# Design review: a minibinder against a bacterial phosphoesterase

The target is a bacterial phosphoesterase.

Target sequence: MRIAVISDTHDHIANLRAAVTYCNSYQVGLIIHCGDLVSPFMLSELAAFGGAVHLVYGNNPGDKHLISQFCGTRFPGLTHHGDFGALEAAGLKFAFTHYPQLARGMAAQGNFDVVCCGHNHRYQVEKIGETLLINPGELLGKDDQPGFAVLDALSRQVERVEIGDRRQAGVDGK

Starting binder sequence: MDENFYYYAYRVGLDALREGREEPVPSAELRRRLSPEELRRLRELARIYRERIREFFGDELPRYYQ

Predicted structure:
């Protein structure tokens, strides 16, 4: 099973759509979104994914009322966990939160196989004890190449997937 | 640029739609806080948000923001 870790989308519709298209095309079974998704209409882009999506808030939580209200209702495949979440998939225990410092603390506890975060817009994969700590960087492409991470649950290898025309993205989409 | 920039554009676009305006208008507070270039970009993005909010909510918008 392959698990996508995505963060810091900030309503970049084209990049989120491209990420979801990749996930549908490459047999990704699960998406974990680590925060900073602003507008409720972005949920419909995530809902185009054929599998389950799990979300947490970031420091830019957007329209929290409608985002949390529509997850599990208008969009039954989307589950919003609030400020941090946990799940089991493919024999692995996942924790996810927006904030890297909190994620490092969770990883150091040794209670999870994978901990996911975001916030700093920086792609980083690190092993803390036996726990993988994954920051997928940003889908927005503000500070780094727009992209996300894909974990292969069997091999535990993490691939960075770059999305969009990032060589031209130094201008905010134009 | 303010890290809440996308939320400002969302709110400006939403408010234009709720008030029946074709053109999004940033608040006086936003006009004081943002540069002319940031305001131009905000207006452009808010027009996009207005249309996407209209497409997403359709007739149900008053239900959520009354």
């Amino acid at each position: 099973m392959r698990i996508a870790v995505i963060s810091d989308t900030h309503d970049h519709i084209a990049n989120l759509r491209a990420a979801v298209t990749y996930c549908n095309s490459y047999q990704v079974g699960l998406i974990i979104h680590c925060g900073d998704l602003v507008s409720p209409f972005m949920l419909s882009e995530l809902a185009a994914f054929g599998g389950a999506v799990h979300l947490v808030y970031g420091n830019n939580p957007g329209d929290k009322h409608l985002i949390s209200q529509f997850c599990g209702t208008r969009f039954p495949g989307l589950t919003h966990h609030g400020d941090f979440g946990a799940l089991e998939a493919a024999g692995l225990k996942f924790a996810f939160t927006h904030y890297p410092q909190l994620a490092r603390g969770m990883a150091a506890q040794g209670n999870f196989d994978v901990v996911c975060c975001g916030h700093n817009h920086r792609y980083q994969v690190e092993k803390i004890g036996e726990t993988l700590l994954i920051n997928p960087g940003e889908l927005l492409g503000k500070d780094d190449q727009p992209g996300f991470a894909v974990l292969d649950a069997l091999s535990r290898q993490v691939e960075r997937v770059e999305i969009g025309d990032r060589r031209q993205a130094g201008v905010d989409g134009k | 640029m303010d890290e809440n920039f996308y939320y400002y554009a969302y709110r400006v676009g939403l408010d234009a739609l709720r008030e029946g305006r074709e053109e999004p208008v940033p608040s006086a507070e936003l006009r004081r806080r943002l540069s002319p270039e940031e305001l131009r970009r905000l207006r452009e993005l808010a027009r996009i948000y207005r249309e996407r909010i209209r497409e997403f909510f359709g007739d149900e918008l008053p239900r959520y923001y009354q």

All structures, and all verdicts on whether a substitution strengthens, weakens or preserves binding, are computed rather than measured.

## Round 1: Tyr49Asn

Tyr49Asn, in the binder's third helix, brings a large predicted gain and becomes the running best. Tyrosine hydrogen-bonds to target Asp11 and leans on target Phe41, whereas asparagine keeps only the Phe41 contact. Binder Tyr10 and Phe57 now reach target Phe41 and Pro40, respectively, suggesting that the smaller side chain lets this hydrophobic patch seat better.

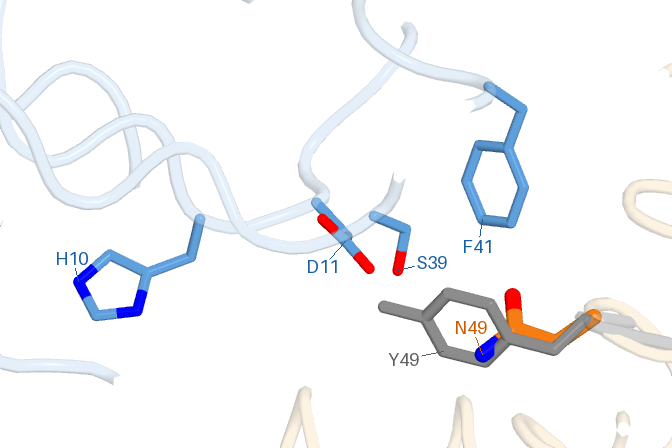
Tyr49Asn, with the old side chain in gray, the new one in orange, and target His10, Asp11, Ser39 and Phe41 in blue. Throughout, dashed lines are the polar contacts of just the one model drawn; a bond that most other predictions lack is treated as absent in the text.

## Round 2: Glu19Asp and Phe57Tyr

Together, Glu19Asp and Phe57Tyr score below the running best. Binder position 19, in the first helix, has no lasting target contact either way. In the third helix, Tyr57 keeps phenylalanine's contacts with target Leu66 and Phe70 but loses Pro40. A hydroxyl may suit this nonpolar patch poorly, though the pair does not isolate that effect.

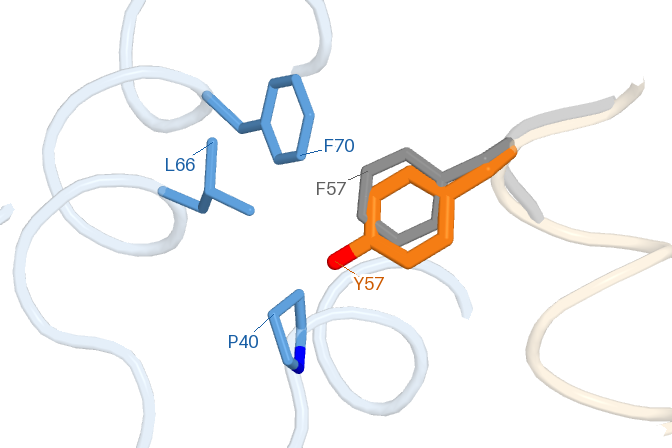
Phe57Tyr beside target Pro40, Leu66 and Phe70.

## Round 3: Asn4Gly

Asn4Gly is predicted to be helpful and joins Asn49 in the running best. This position, early in the binder's first helix, only grazes target Asn60 before and after, so the contacts do not explain the gain.

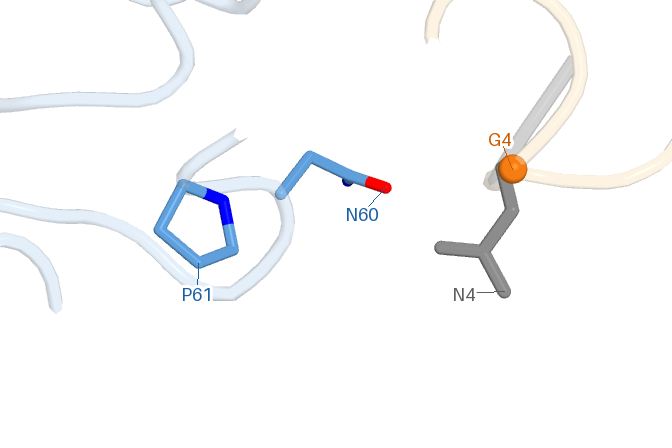
Asn4Gly near target Asn60 and Pro61.

## Round 4: Val12Leu

The predicted effect of Val12Leu is negative. Neither side chain engages the target steadily from this first-helix position. However, binder Tyr10 moves from target Phe41 to Asp63, and binder Phe57 loses target Pro40, so the extra bulk may shift the interface indirectly.

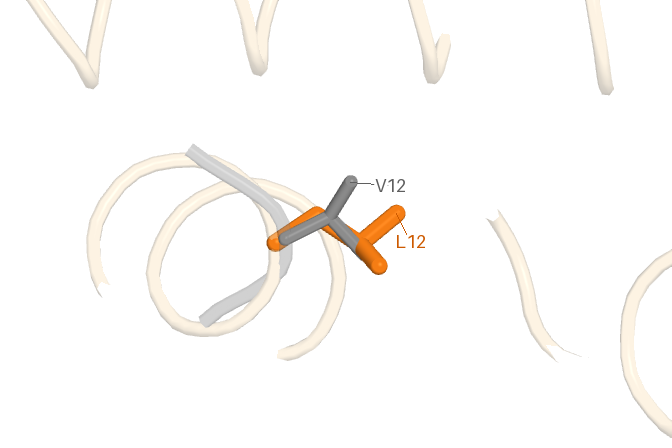
Val12Leu, with no target residue close enough to draw.

## Round 5: Arg41Glu

Arg41Glu, in the third helix, gives a predicted loss. Neither the running best's arginine nor the glutamate holds a stable target contact. Elsewhere, binder Glu3 loses its hydrogen bond to target Asn59, and binder Phe57 leaves target Pro40. The charge reversal may act at a distance, but no direct contact explains the result.

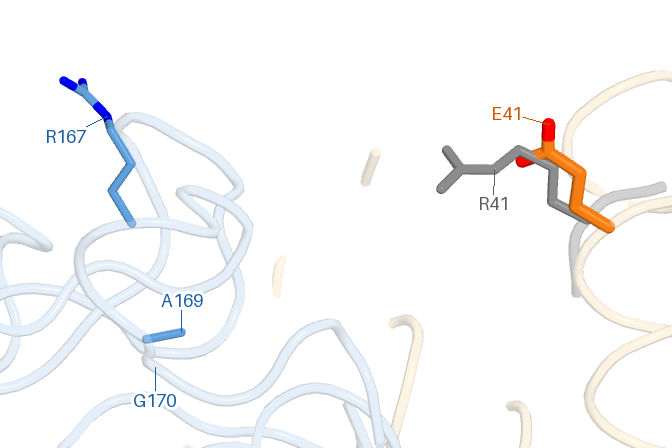
Arg41Glu with target Arg167, Ala169 and Gly170.

## Round 6: Asn49His and Phe57Tyr

Combining Asn49His with Phe57Tyr is predicted to be very damaging. Histidine restores the hydrogen bond to target Asp11 that the original tyrosine makes, while binder Tyr57 again loses target Pro40. Binder Tyr65 also gives up its hydrogen bond to target Asp63 and its contact with Leu66. Neither substitution is isolated, but the result fits round 1: a ring at position 49 may cost more than its hydrogen bond returns.

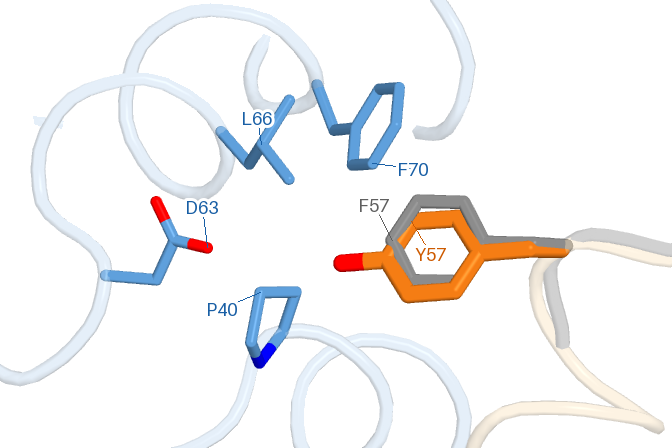
Phe57Tyr among target Pro40, Asp63, Leu66 and Phe70.

## Round 7: Phe56Tyr and Tyr65Arg

With Phe56Tyr and Tyr65Arg, the design scores far below the running best. Phe56, in the binder's third helix, nestles among target Pro40, Phe41, Phe70, Arg74 and Phe75. Tyrosine keeps Phe41 and a backbone hydrogen bond with Arg74, but trades the other packing for target Ser44 and a hydrogen bond to Glu45. In the binder's terminal loop, Arg65 loses tyrosine's hold on target Asp63 and Leu66. Either change could account for the drop.

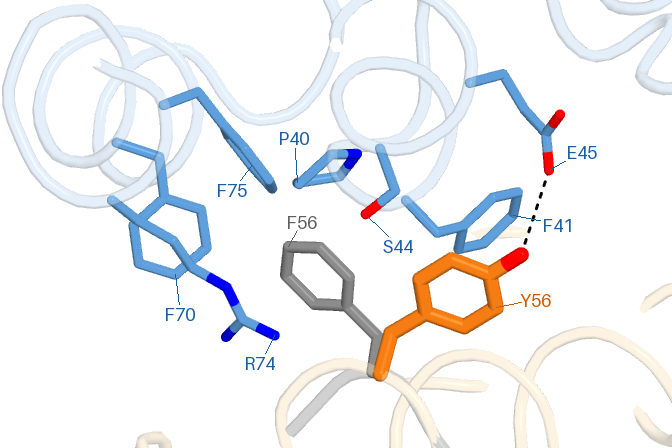
Phe56Tyr with target Pro40, Phe41, Ser44, Glu45, Phe70, Arg74 and Phe75.

## Round 8: Tyr6Asn

Tyr6Asn produces a large predicted loss. From the binder's first helix, the tyrosine spans target His10, Asp11, Val38 and Leu140, while asparagine reaches only Val38. A short polar amide probably cannot cover the surface that the broad ring does.

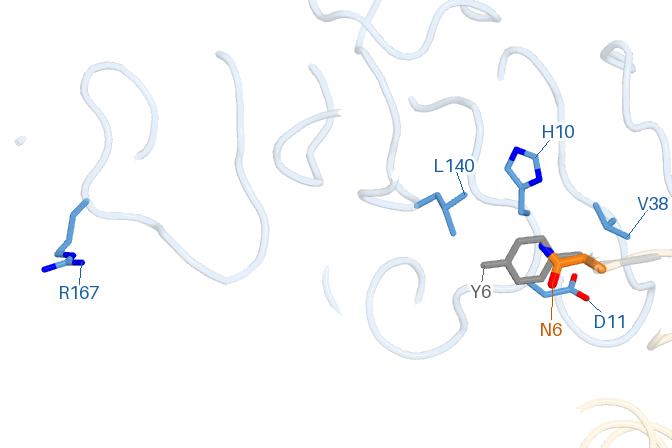
Tyr6Asn facing target His10, Asp11, Val38 and Leu140.

## Round 9: Glu44Arg and Tyr65Glu

The pairing of Glu44Arg and Tyr65Glu is predicted to be harmful. Arg44, in the binder's third helix, gains a hydrogen bond to the backbone of target Asp172. Binder Glu65 loses tyrosine's contacts with target Asp63 and Leu66, and its charge may be repelled by the aspartate. That loss plausibly outweighs the new bond, although the two effects are not separated.

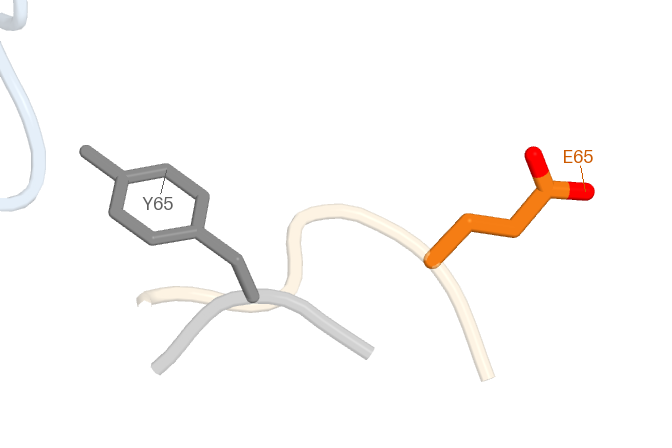
Tyr65Glu, with the old binder laid onto the new pose and no target residue close enough to draw.

## Round 10: Ile48Phe

Ile48Phe scores below the running best. The ring reaches from the third helix to target Lys174, where isoleucine has no steady partner. Meanwhile, binder Tyr6, Phe57 and Tyr65 lose packing against target Asp11, Pro40 and Asp63, respectively. The added contact appears to come at the expense of the existing fit.

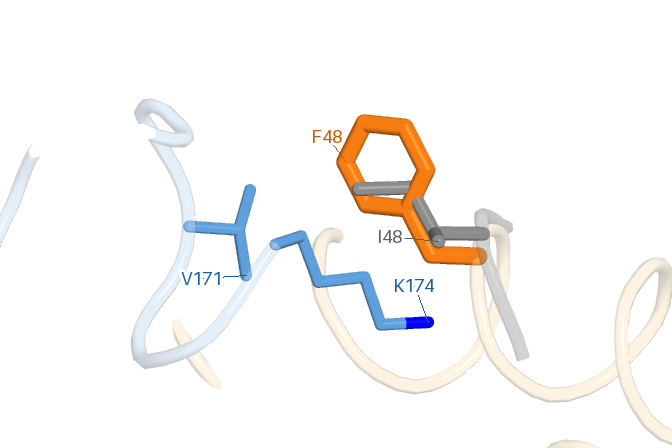
Ile48Phe near target Val171 and Lys174.

## Round 11: Phe56Val

The predicted effect of Phe56Val is strongly negative. Valine touches target Phe41 and Ser44 and preserves the backbone hydrogen bond with Arg74, but no longer rests against Pro40, Phe70, Arg74 or Phe75. A new salt bridge from binder Glu60 to target Arg74 does not compensate. This single substitution points to the phenyl ring as a major anchor.

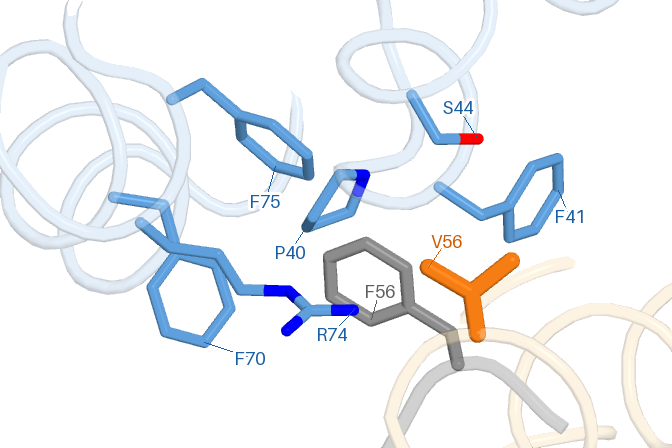
Phe56Val among target Pro40, Phe41, Ser44, Phe70, Arg74 and Phe75.

## Round 12: Ile53Leu

Ile53Leu, in the third helix, leads to a predicted loss. Both isomers contact target Phe41, but with leucine, binder Tyr10, Phe57 and Tyr64 lose target Phe41, Pro40 and Phe70, respectively. Side-chain shape seems to matter here even when hydrophobicity is preserved.

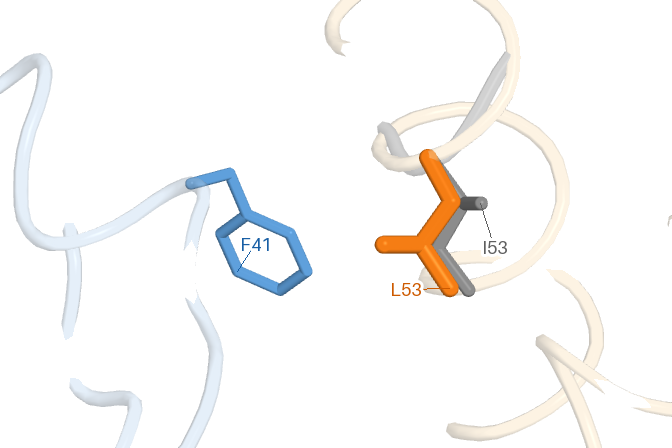
Ile53Leu against target Phe41.

## Round 13: Tyr65Lys

Tyr65Lys is predicted to be damaging. Tyrosine hydrogen-bonds to target Asp63 and lies against Leu66. Lysine could in principle pair with the aspartate, yet it forms no lasting contact, and neighboring binder Tyr64 loses target Leu66 and Phe70. Arginine and glutamate also disengage here, suggesting that the ring helps hold the loop on the target.

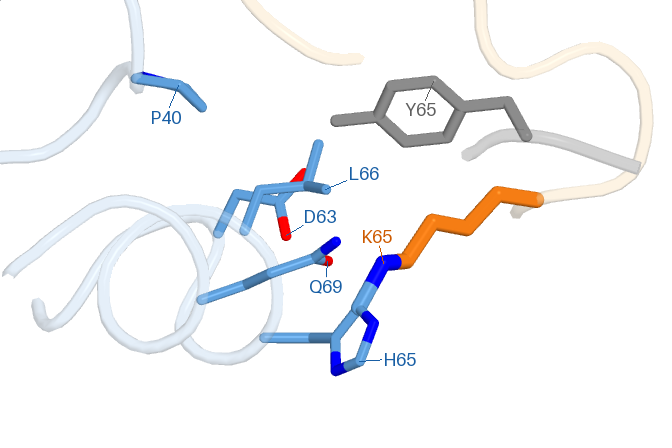
Tyr65Lys with target Pro40, Asp63, His65, Leu66 and Gln69.

## Round 14: Glu3Asp and Tyr64Leu

A predicted loss follows from Glu3Asp and Tyr64Leu, in loops at opposite ends of the binder. The shorter Asp3 loses the hydrogen bond to target Asn59. Leu64 only brushes target Phe70, whereas tyrosine covers both Leu66 and Phe70. Reduced reach may matter at either site.

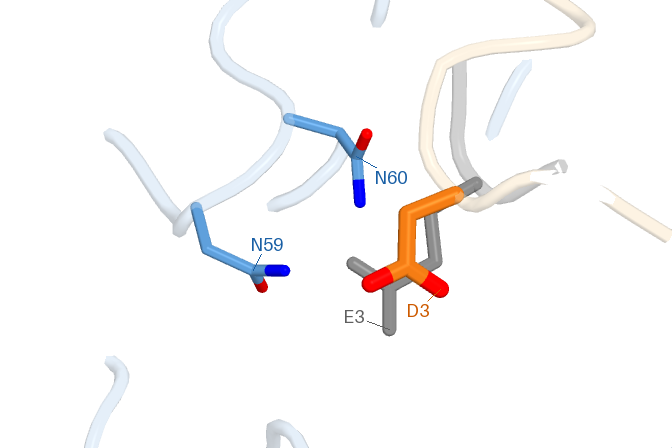
Glu3Asp near target Asn59 and Asn60.

## Round 15: Arg52Gly

Arg52Gly scores far below the running best. The arginine, in the binder's third helix, lies against target Ile13 and Phe41. The variant cannot be placed reliably on the target, so its contacts are unknown. Glycine removes the side chain and may also destabilize the helix.

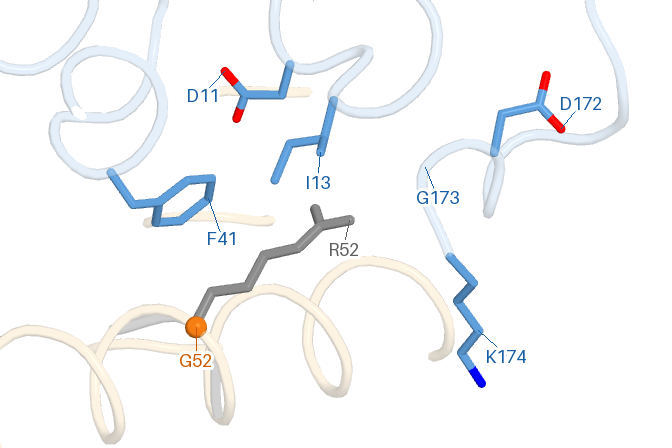
Arg52Gly, laid onto the earlier design's pose, with target Asp11, Ile13, Phe41, Asp172 and Lys174.

## Round 16: Glu3Gly and Arg52Glu

Glu3Gly with Arg52Glu is predicted to be very harmful, and again the modelled placement is too uncertain to show contacts. Glycine has no side chain to offer target Asn59, while glutamate shortens the residue facing target Ile13 and Phe41 and reverses its charge. Round 15 makes position 52 the likelier cause, without clearing position 3.

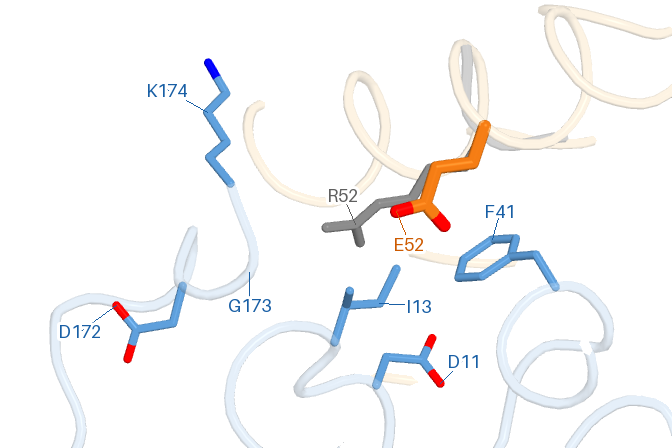
Arg52Glu, overlaid on the earlier design's pose, with target Asp11, Ile13, Phe41, Asp172 and Lys174.

## Round 17: Glu19Arg and Pro62Asp

Glu19Arg and Pro62Asp are jointly predicted to be advantageous, and both enter the running best. Neither binder position, one in the first helix and one in the terminal loop, contacts the target steadily before or after. Altered charge or loop flexibility might contribute, but the contacts offer no explanation, and neither substitution can be credited alone.

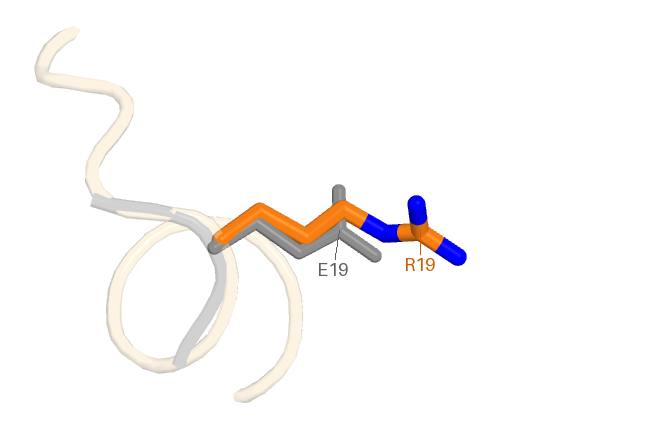
Glu19Arg, with no target residue near enough to show.

## The best design and what the predictions favor

The overall best carries Asn4Gly, Glu19Arg, Tyr49Asn and Pro62Asp, for a large predicted gain over the start and a confidently modelled interface.

Final binder sequence: MDEGFYYYAYRVGLDALRRGREEPVPSAELRRRLSPEELRRLRELARINRERIREFFGDELDRYYQ

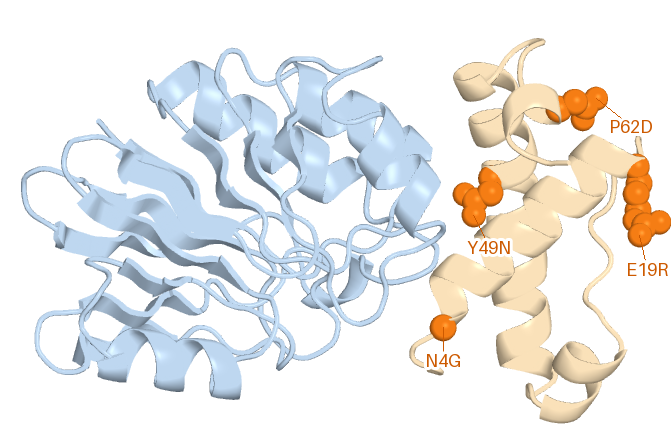
The final complex, with the target in pale blue, the binder in pale orange, and side chains that differ from the start as orange spheres.

The predictions favor a close hydrophobic fit around target Pro40, Phe41 and Phe70. On the binder, that means phenylalanine at 56 and probably 57, isoleucine at 53, a long arginine at 52 and a compact asparagine at 49. Tyrosine is favored at 6, covering target His10, Asp11, Val38 and Leu140, and at 65, bridging target Asp63 and Leu66. Support for binder Tyr64 and Glu3 is weaker because they change only alongside other positions.

In the final model, binder Tyr7 and Arg11 also engage target Asp63, binder Tyr10 lies across target Ser39 to Phe41, and binder Glu44 forms a salt bridge with target Lys174. None of these positions is tested alone.

The predictions disfavor shrinking the anchors at binder positions 6, 52 and 56, placing a charge at 65, and adding bulk at 12, 48 or 49. Paired substitutions also cast doubt on hydroxyls at 56 and 57. An extra hydrogen bond or peripheral contact does not appear to repay lost packing on the target's hydrophobic patch.